The starting design was a nanobody (VHH) that sat against a helical patch and neighbouring loops of its target, a response regulator transcription factor from Ktedonobacter (possibly a single domain of it). All structures and changes in binding described here were computed, not measured.

Target: MQPEVAQEQKNRTASSPSTPALLDPLTTQEQRVLRLLAAGQTYVEMAQTLIVSRNTIKTQVSSIYRKLGVSRRAEAIALAQRLSLL

Starting nanobody: EVKLVESGGGLVQPGGSLRLSCAASGSTLPFKLMGWYRQTPGKQRDLVADITLGGSTLYGDSVKGRFTISRDNTKNTVYLQMNSLKPEDTAVYYCYGALGAGSMYWGQGTQVTVSS

Modelled complex:
């Protein structure tokens, strides 16, 4: 598990955040799901957009959270922004 | 009302280029995600590219390196520059955009045909 070194300097809004390295990168499908999740889509809507089952979306979101080391949507989005995935 | 309107499709020879545009109107909020899907008759639609409000891009494997997505937030418009076009790129290209919770919008599509 990568240590969470969340200390950063703020002299401008959201500039130069310090982030941990992502040890297990997101797959292309996981990146698609993350981008729709961050855009506010529900699991049903994501399934319709990506033409997959809702269970597939649930599995992908669980994998995203595990890889990012988070347990909540807001945490996932915040970290993804720092990693330039969003 | 929110609308997405595509333009720039057409007929082009293999190896040629086209530039698609999609203008969004009717929204006071920026689109968090804008992009393009394409659909060939008899197939499910496939991701071409998308771009976030922050400029992060994602491409489908079959177009990576040949297509470039960009956006102009002052015009609320997304663009797709398509180079080195192949017959396999023939499809209806749909613009899409997401504003937030439950707000996904689609254009009506523009035909791209790559044929000698």
């Amino acid at each position: 598990m990568q240590p969470e070194v969340a200390q950063e300097q703020k002299n401008r809004t959201a500039s130069s955040p310090s982030t941990p390295a992502l040890l297990d990168p997101l797959t292309t499908q996981e990146q698609r799901v993350l981008r729709l999740l961050a855009a506010g889509q529900t699991y049903v809507e994501m399934a319709q957009t990506l033409i997959v089952s809702r269970n597939t979306i649930k599995t992908q979101v669980s994998s995203i959270y595990r890889k990012l080391g988070v347990s909540r949507r807001a945490e996932a989005i915040a970290l993804a922004q720092r990693l330039s995935l969003l | 009302e929110v609308k997405l309107v595509e333009s720039g499709g057409g007929l082009v020879q293999p190896g040629g280029s086209l530039r698609l545009s999609c203008a969004a109107s009717g929204s006071t909020l920026p689109f968090k995600l804008m992009g393009w899907y394409r659909q060939t008759p008899g197939k499910q639609r496939d991701l071409v590219a998308d771009i976030t409000l922050g400029g992060s891009t994602l491409y489908g494997d079959s177009v990576k390196g040949r297509f470039t997505i960009s956006r102009d937030n002052t015009k609320n418009t997304v663009y797709l520059q398509m180079n080195s076009l192949k017959p396999e790129d023939t499809a209806v290209y749909y613009c899409y955009g997401a504003l937030g919770a439950g707000s996904m919008y689609w254009g009506q599509g523009t035909q791209v045909t790559v044929s000698s």

Numbering runs sequentially along each chain, not by an antibody scheme. In CDR1, K32 lay against target A39 and L33 against target R35. In CDR2, D50 formed a salt bridge with that arginine, with T52, S56 and L58 making contacts nearby. The CDR3 backbone hydrogen-bonded to target A39 and G40, and framework residues added further contacts. This design was the first template, the best design so far on which each mutant was built.

L33F+A101G changed the leucine on target R35 and an alanine that grazed target A39 and G40. The mutant ranked better and became the template. F33 reached target L36 as well as R35, and G101 made a backbone hydrogen bond with target A39, although some framework contacts were lost. The ring probably covered more hydrophobic surface while glycine let the loop approach, but neither edit was tested alone.

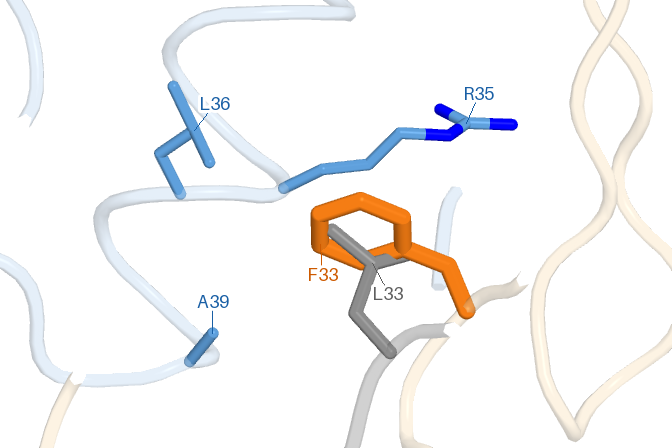
L33F beside target R35, L36 and A39, with the old side chain in gray, the new one in orange and target residues in blue. These views use one predicted model apiece and draw its polar contacts as dashes; the text counts only contacts that most of the models share.

D50S+G102N replaced the aspartate paired with target R35 and a glycine whose backbone bonded to target A39 and Q41. Predicted binding was far weaker. The nanobody could not be placed reliably, and the loss of the negative charge facing the arginine was a plausible cause.

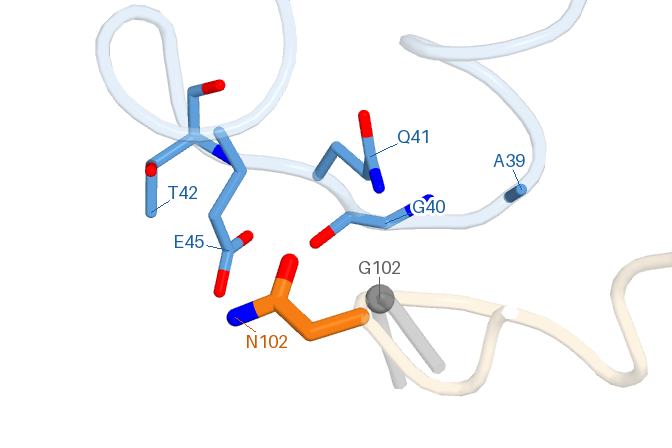
G102N laid onto the template's pose, near target A39, G40 and Q41.

G54I+G101L enlarged two glycines, the first just brushing target L86 and the second bonded to the backbone of target A39. This mutant ranked far worse, and no dependable pose emerged. Either side chain may have crowded the interface or strained a turn suited to glycine.

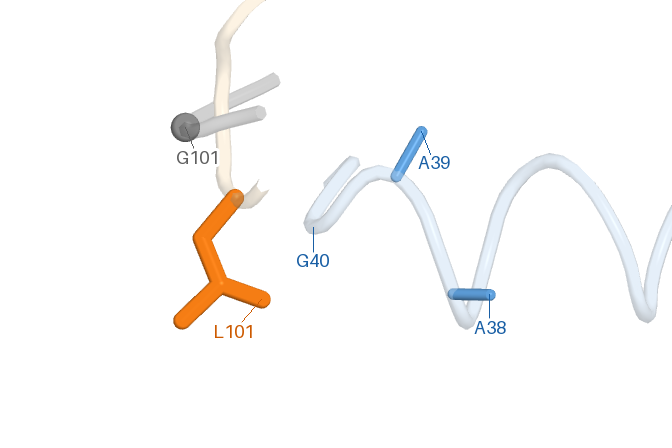
G101L with target A38, A39 and G40.

F33M+G101D altered the ring on target R35 and L36 and the glycine bonded to target A39. The result was a much poorer predicted binder. In a shifted pose, M33 kept both of the ring's partners, but D101 lost the hydrogen bond and binder K32 came off target A39. This suggested that a side chain at position 101 hindered the close approach of the backbones.

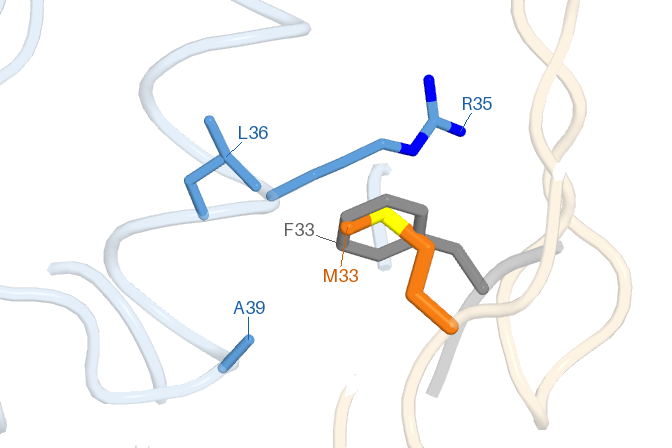
F33M with target R35, L36 and A39.

K32V+G100F exchanged a lysine resting on target A38 and A39 and a glycine now only skimming A39. Predicted binding was stronger, and both edits were carried forward. V32 held both alanines, F100 touched them lightly, and binder S56 regained a hydrogen bond to the backbone of target L85 and contact with L86. A compact nonpolar residue may have suited the alanines better than lysine, though the gain could have come from either edit.

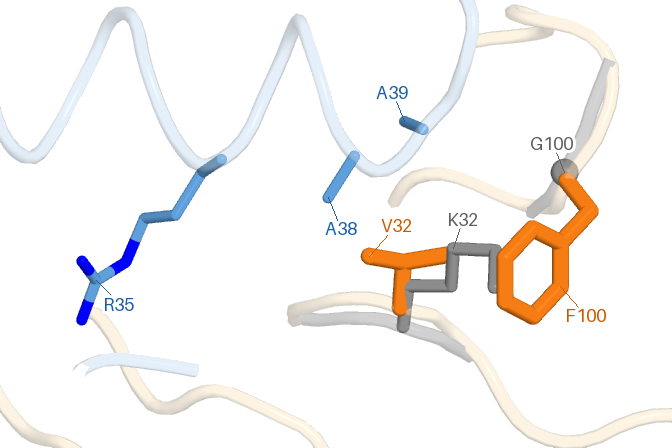
K32V and G100F with target R35, A38 and A39.

T52Y+L58W put aromatics in place of the threonine on target R35 and L86 and the leucine on target Q31 and R35. The pair ranked far worse and left the binding mode uncertain. Both positions flanked the arginine, where there was probably too little room for two large rings.

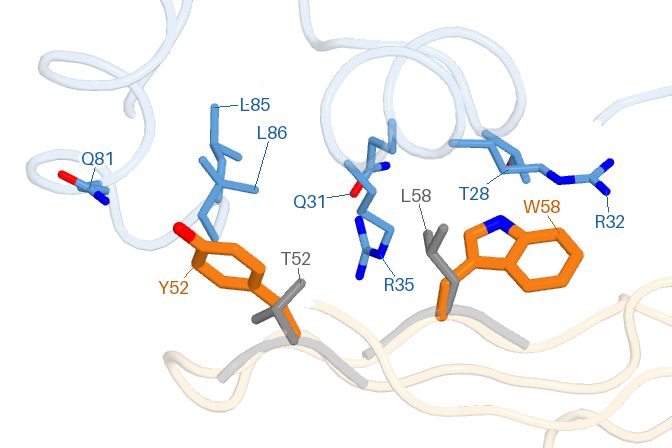
T52Y and L58W laid onto the template's pose, around target Q31, R32, R35 and L86.

L58F+L99W changed the leucine on target Q31 and R35 and another that scarcely met target A39. Predicted binding was much weaker. F58 added contacts with target T28 and R32, and W99 stayed peripheral, but the nanobody shifted: V32 left both target alanines and F33 left target L36. The new contacts apparently did not make up for the disturbed CDR1 packing.

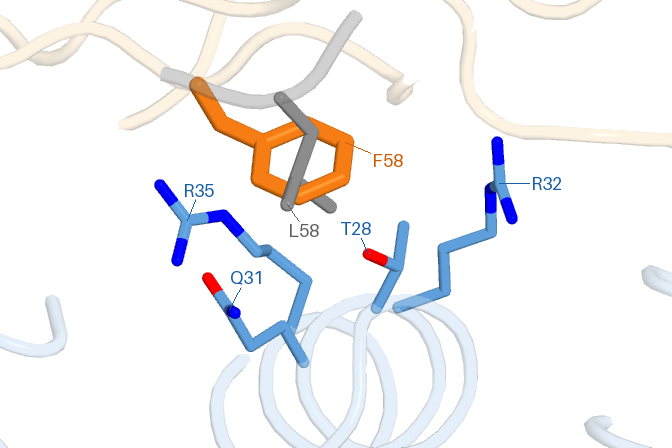
L58F with target T28, Q31, R32 and R35.

V32F+S56Y replaced the valine on target A38 and A39 and the serine that hydrogen-bonded to target R35 and L85 and lay against L85 and L86. The mutant ranked far worse. F32 additionally reached target L86, while Y56 kept its backbone bond to R35 but traded L85 and L86 for target S84. Contacts with target L36 and Q41 were lost elsewhere, so the added bulk may have loosened the surrounding fit.

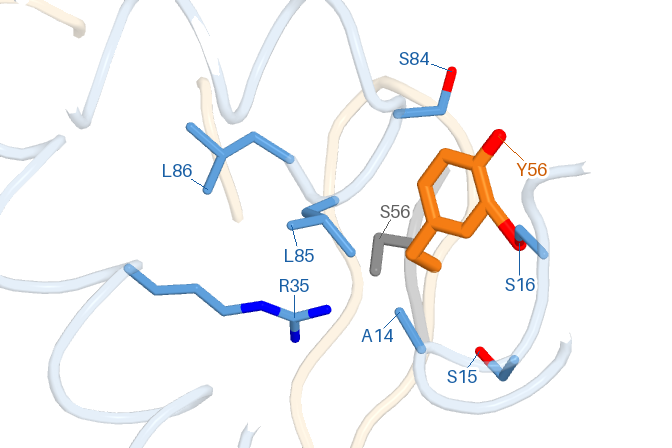
S56Y with target R35, S84, L85 and L86.

D50E+L58F lengthened the acid bridging to target R35 and swapped the leucine on target Q31 and R35. It was a far poorer predicted binder, with no trustworthy pose. Keeping the charge was not enough here, perhaps because the salt bridge needed aspartate's shorter reach, though F58 could equally have been responsible.

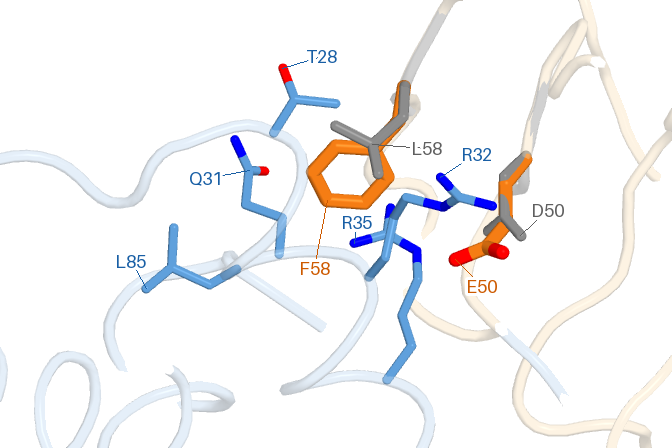
D50E and L58F laid onto the template's pose, around target Q31, R32 and R35.

L58E+M104Y changed that same leucine and a methionine lying on target T49. Predicted binding became far weaker, and the complex could not be modelled with confidence. Although the target offered arginines nearby, glutamate may have been a poor substitute for leucine's nonpolar packing. The tyrosine's share was unknown.

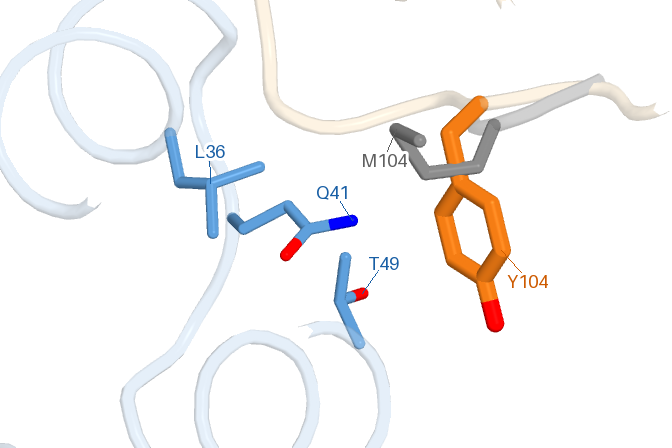
M104Y laid onto the template's pose, near target L36, Q41 and T49.

S56Y+L58D altered the serine tucked against target R35, L85 and L86 and the leucine on target Q31 and R35. It ranked far worse, without a reliable pose. Crowding at position 56, lost nonpolar contact at 58, or both would fit the earlier mutants.

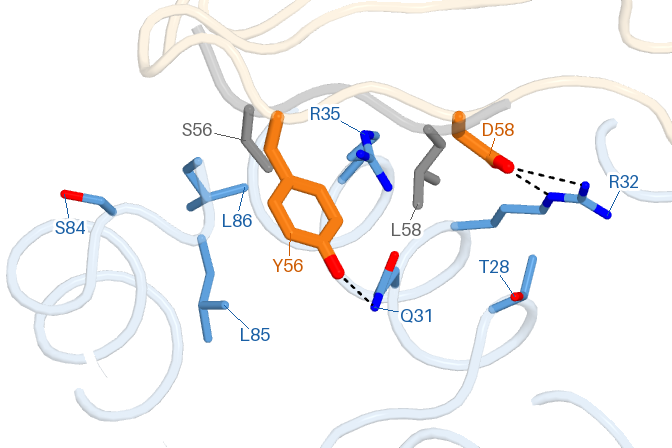
S56Y and L58D with target Q31, R35, L85 and L86.

V32R+D50N put a positive charge on the position facing target A38 and A39 and neutralized the partner of target R35. This gave a much poorer predicted binder whose placement was uncertain. Asparagine is about the size of aspartate but cannot form a salt bridge, a likely cost, and arginine may also have suited the alanines poorly.

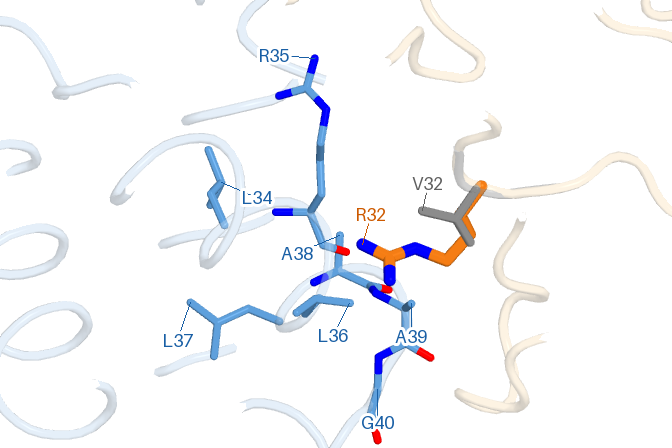
V32R laid onto the template's pose, near target R35, A38 and A39.

S56A+G102R removed the hydroxyl bonded to the backbone of target L85 and replaced the glycine bonded to target A39 and Q41. The mutant ranked better and became the template. A56 kept the backbone bond to target R35 and the packing against L85 and L86. R102 lost the glycine's hydrogen bonds and made little contact, but binder F100 settled onto target A39 and G40. That packing may have outweighed the lost bonds, though the contacts did not show which edit helped.

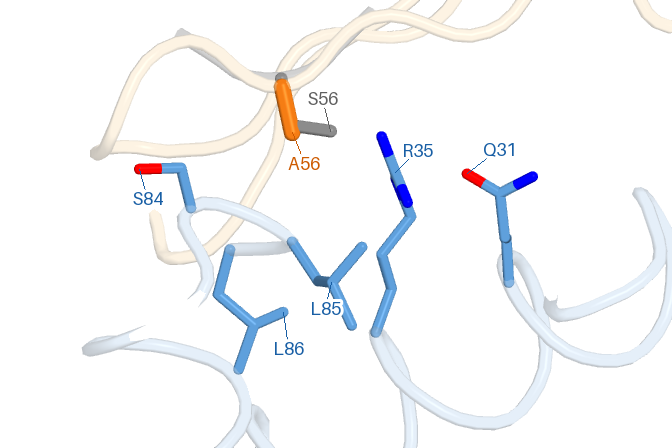
S56A with target R35, S84, L85 and L86.

T57S+F100N changed a threonine at the fringe of target Q31 and R35 and the ring on target A39 and G40. Predicted binding was far weaker. Both new residues made only glancing contact, and binder A56 came away from target L86. Losing the ring's nonpolar cover was a likely reason, although S57 may have altered the shape of CDR2.

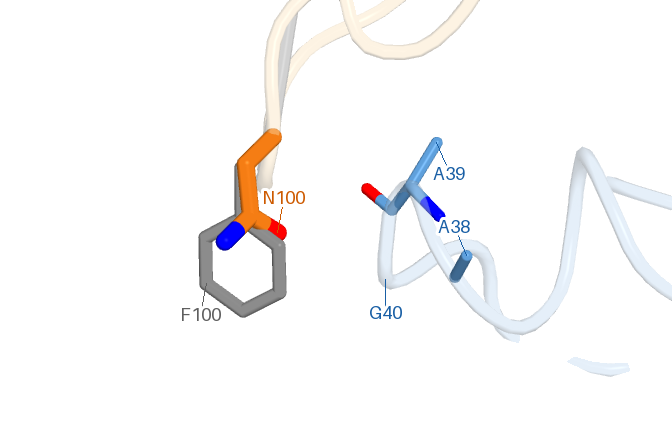
F100N with target A38, A39 and G40.

V32F+A98F enlarged the valine on target A38 and A39 and an alanine that only just reached A39. The mutant ranked far worse and yielded no convincing pose. Two more rings probably overfilled the space around the target's alanines.

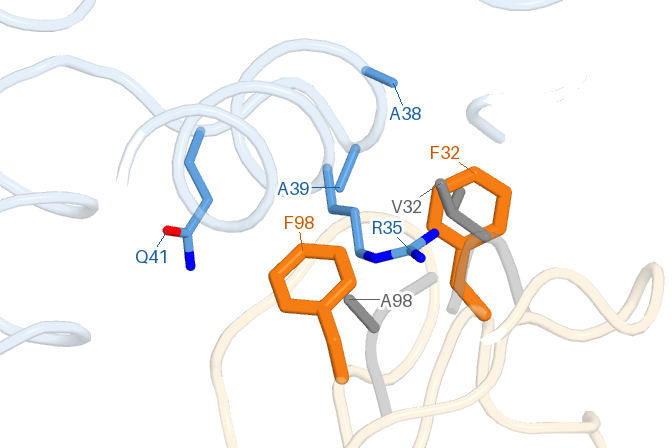
V32F and A98F with target R35, A38, A39 and Q41.

D50Y+T52L replaced the aspartate bridging to target R35 and the threonine on target R35 and L86. It was a far poorer predicted binder and could not be positioned with confidence. The arginine's charged partner had given way to bulk, which likely disrupted the fit around it.

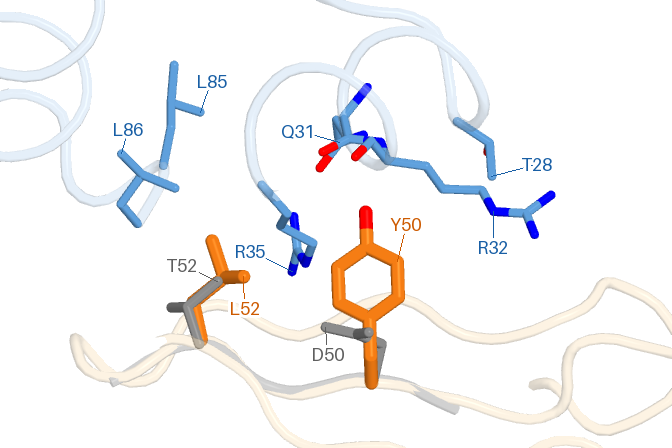
D50Y and T52L laid onto the template's pose, around target R35, L85 and L86.

The best design overall carried K32V+L33F+S56A+G100F+A101G+G102R. It ranked far better than the starting nanobody, and its interface was predicted with confidence.

Final nanobody: EVKLVESGGGLVQPGGSLRLSCAASGSTLPFVFMGWYRQTPGKQRDLVADITLGGATLYGDSVKGRFTISRDNTKNTVYLQMNSLKPEDTAVYYCYGALFGRSMYWGQGTQVTVSS

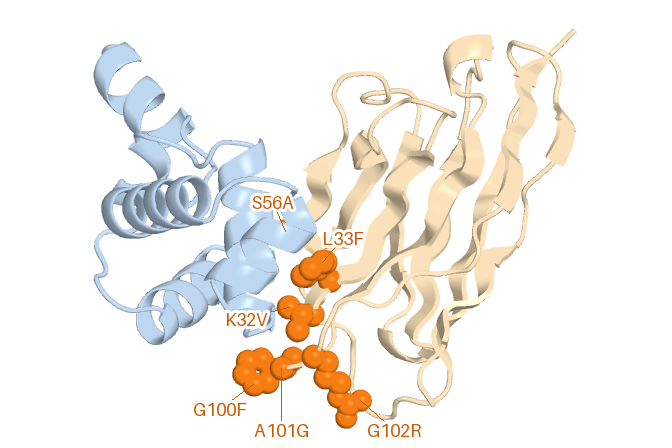
The whole final complex, with the target in pale blue, the binder in pale orange and the side chains that differ from the start as orange spheres.

The predictions favored a binder that surrounded target R35, with aspartate at position 50 for the salt bridge and F33, T52 and L58 packed around the arginine, F33 also reaching target L36. They favored a small residue at binder position 56 against target L85 and L86, where a hydroxyl was dispensable. Along target A38 to G40, the preferred combination was a compact nonpolar residue at 32, an aromatic ring at 100 and glycine at 101 for the backbone hydrogen bond. Binder position 102 tolerated arginine, and M104 lay on target T49.

Because edits came in pairs, these preferences remained inferences for any single position. With that limit, the predictions argued against replacing D50, putting acids or aromatics at 58, placing a ring at 32, or adding bulk at 52, 56 or 101.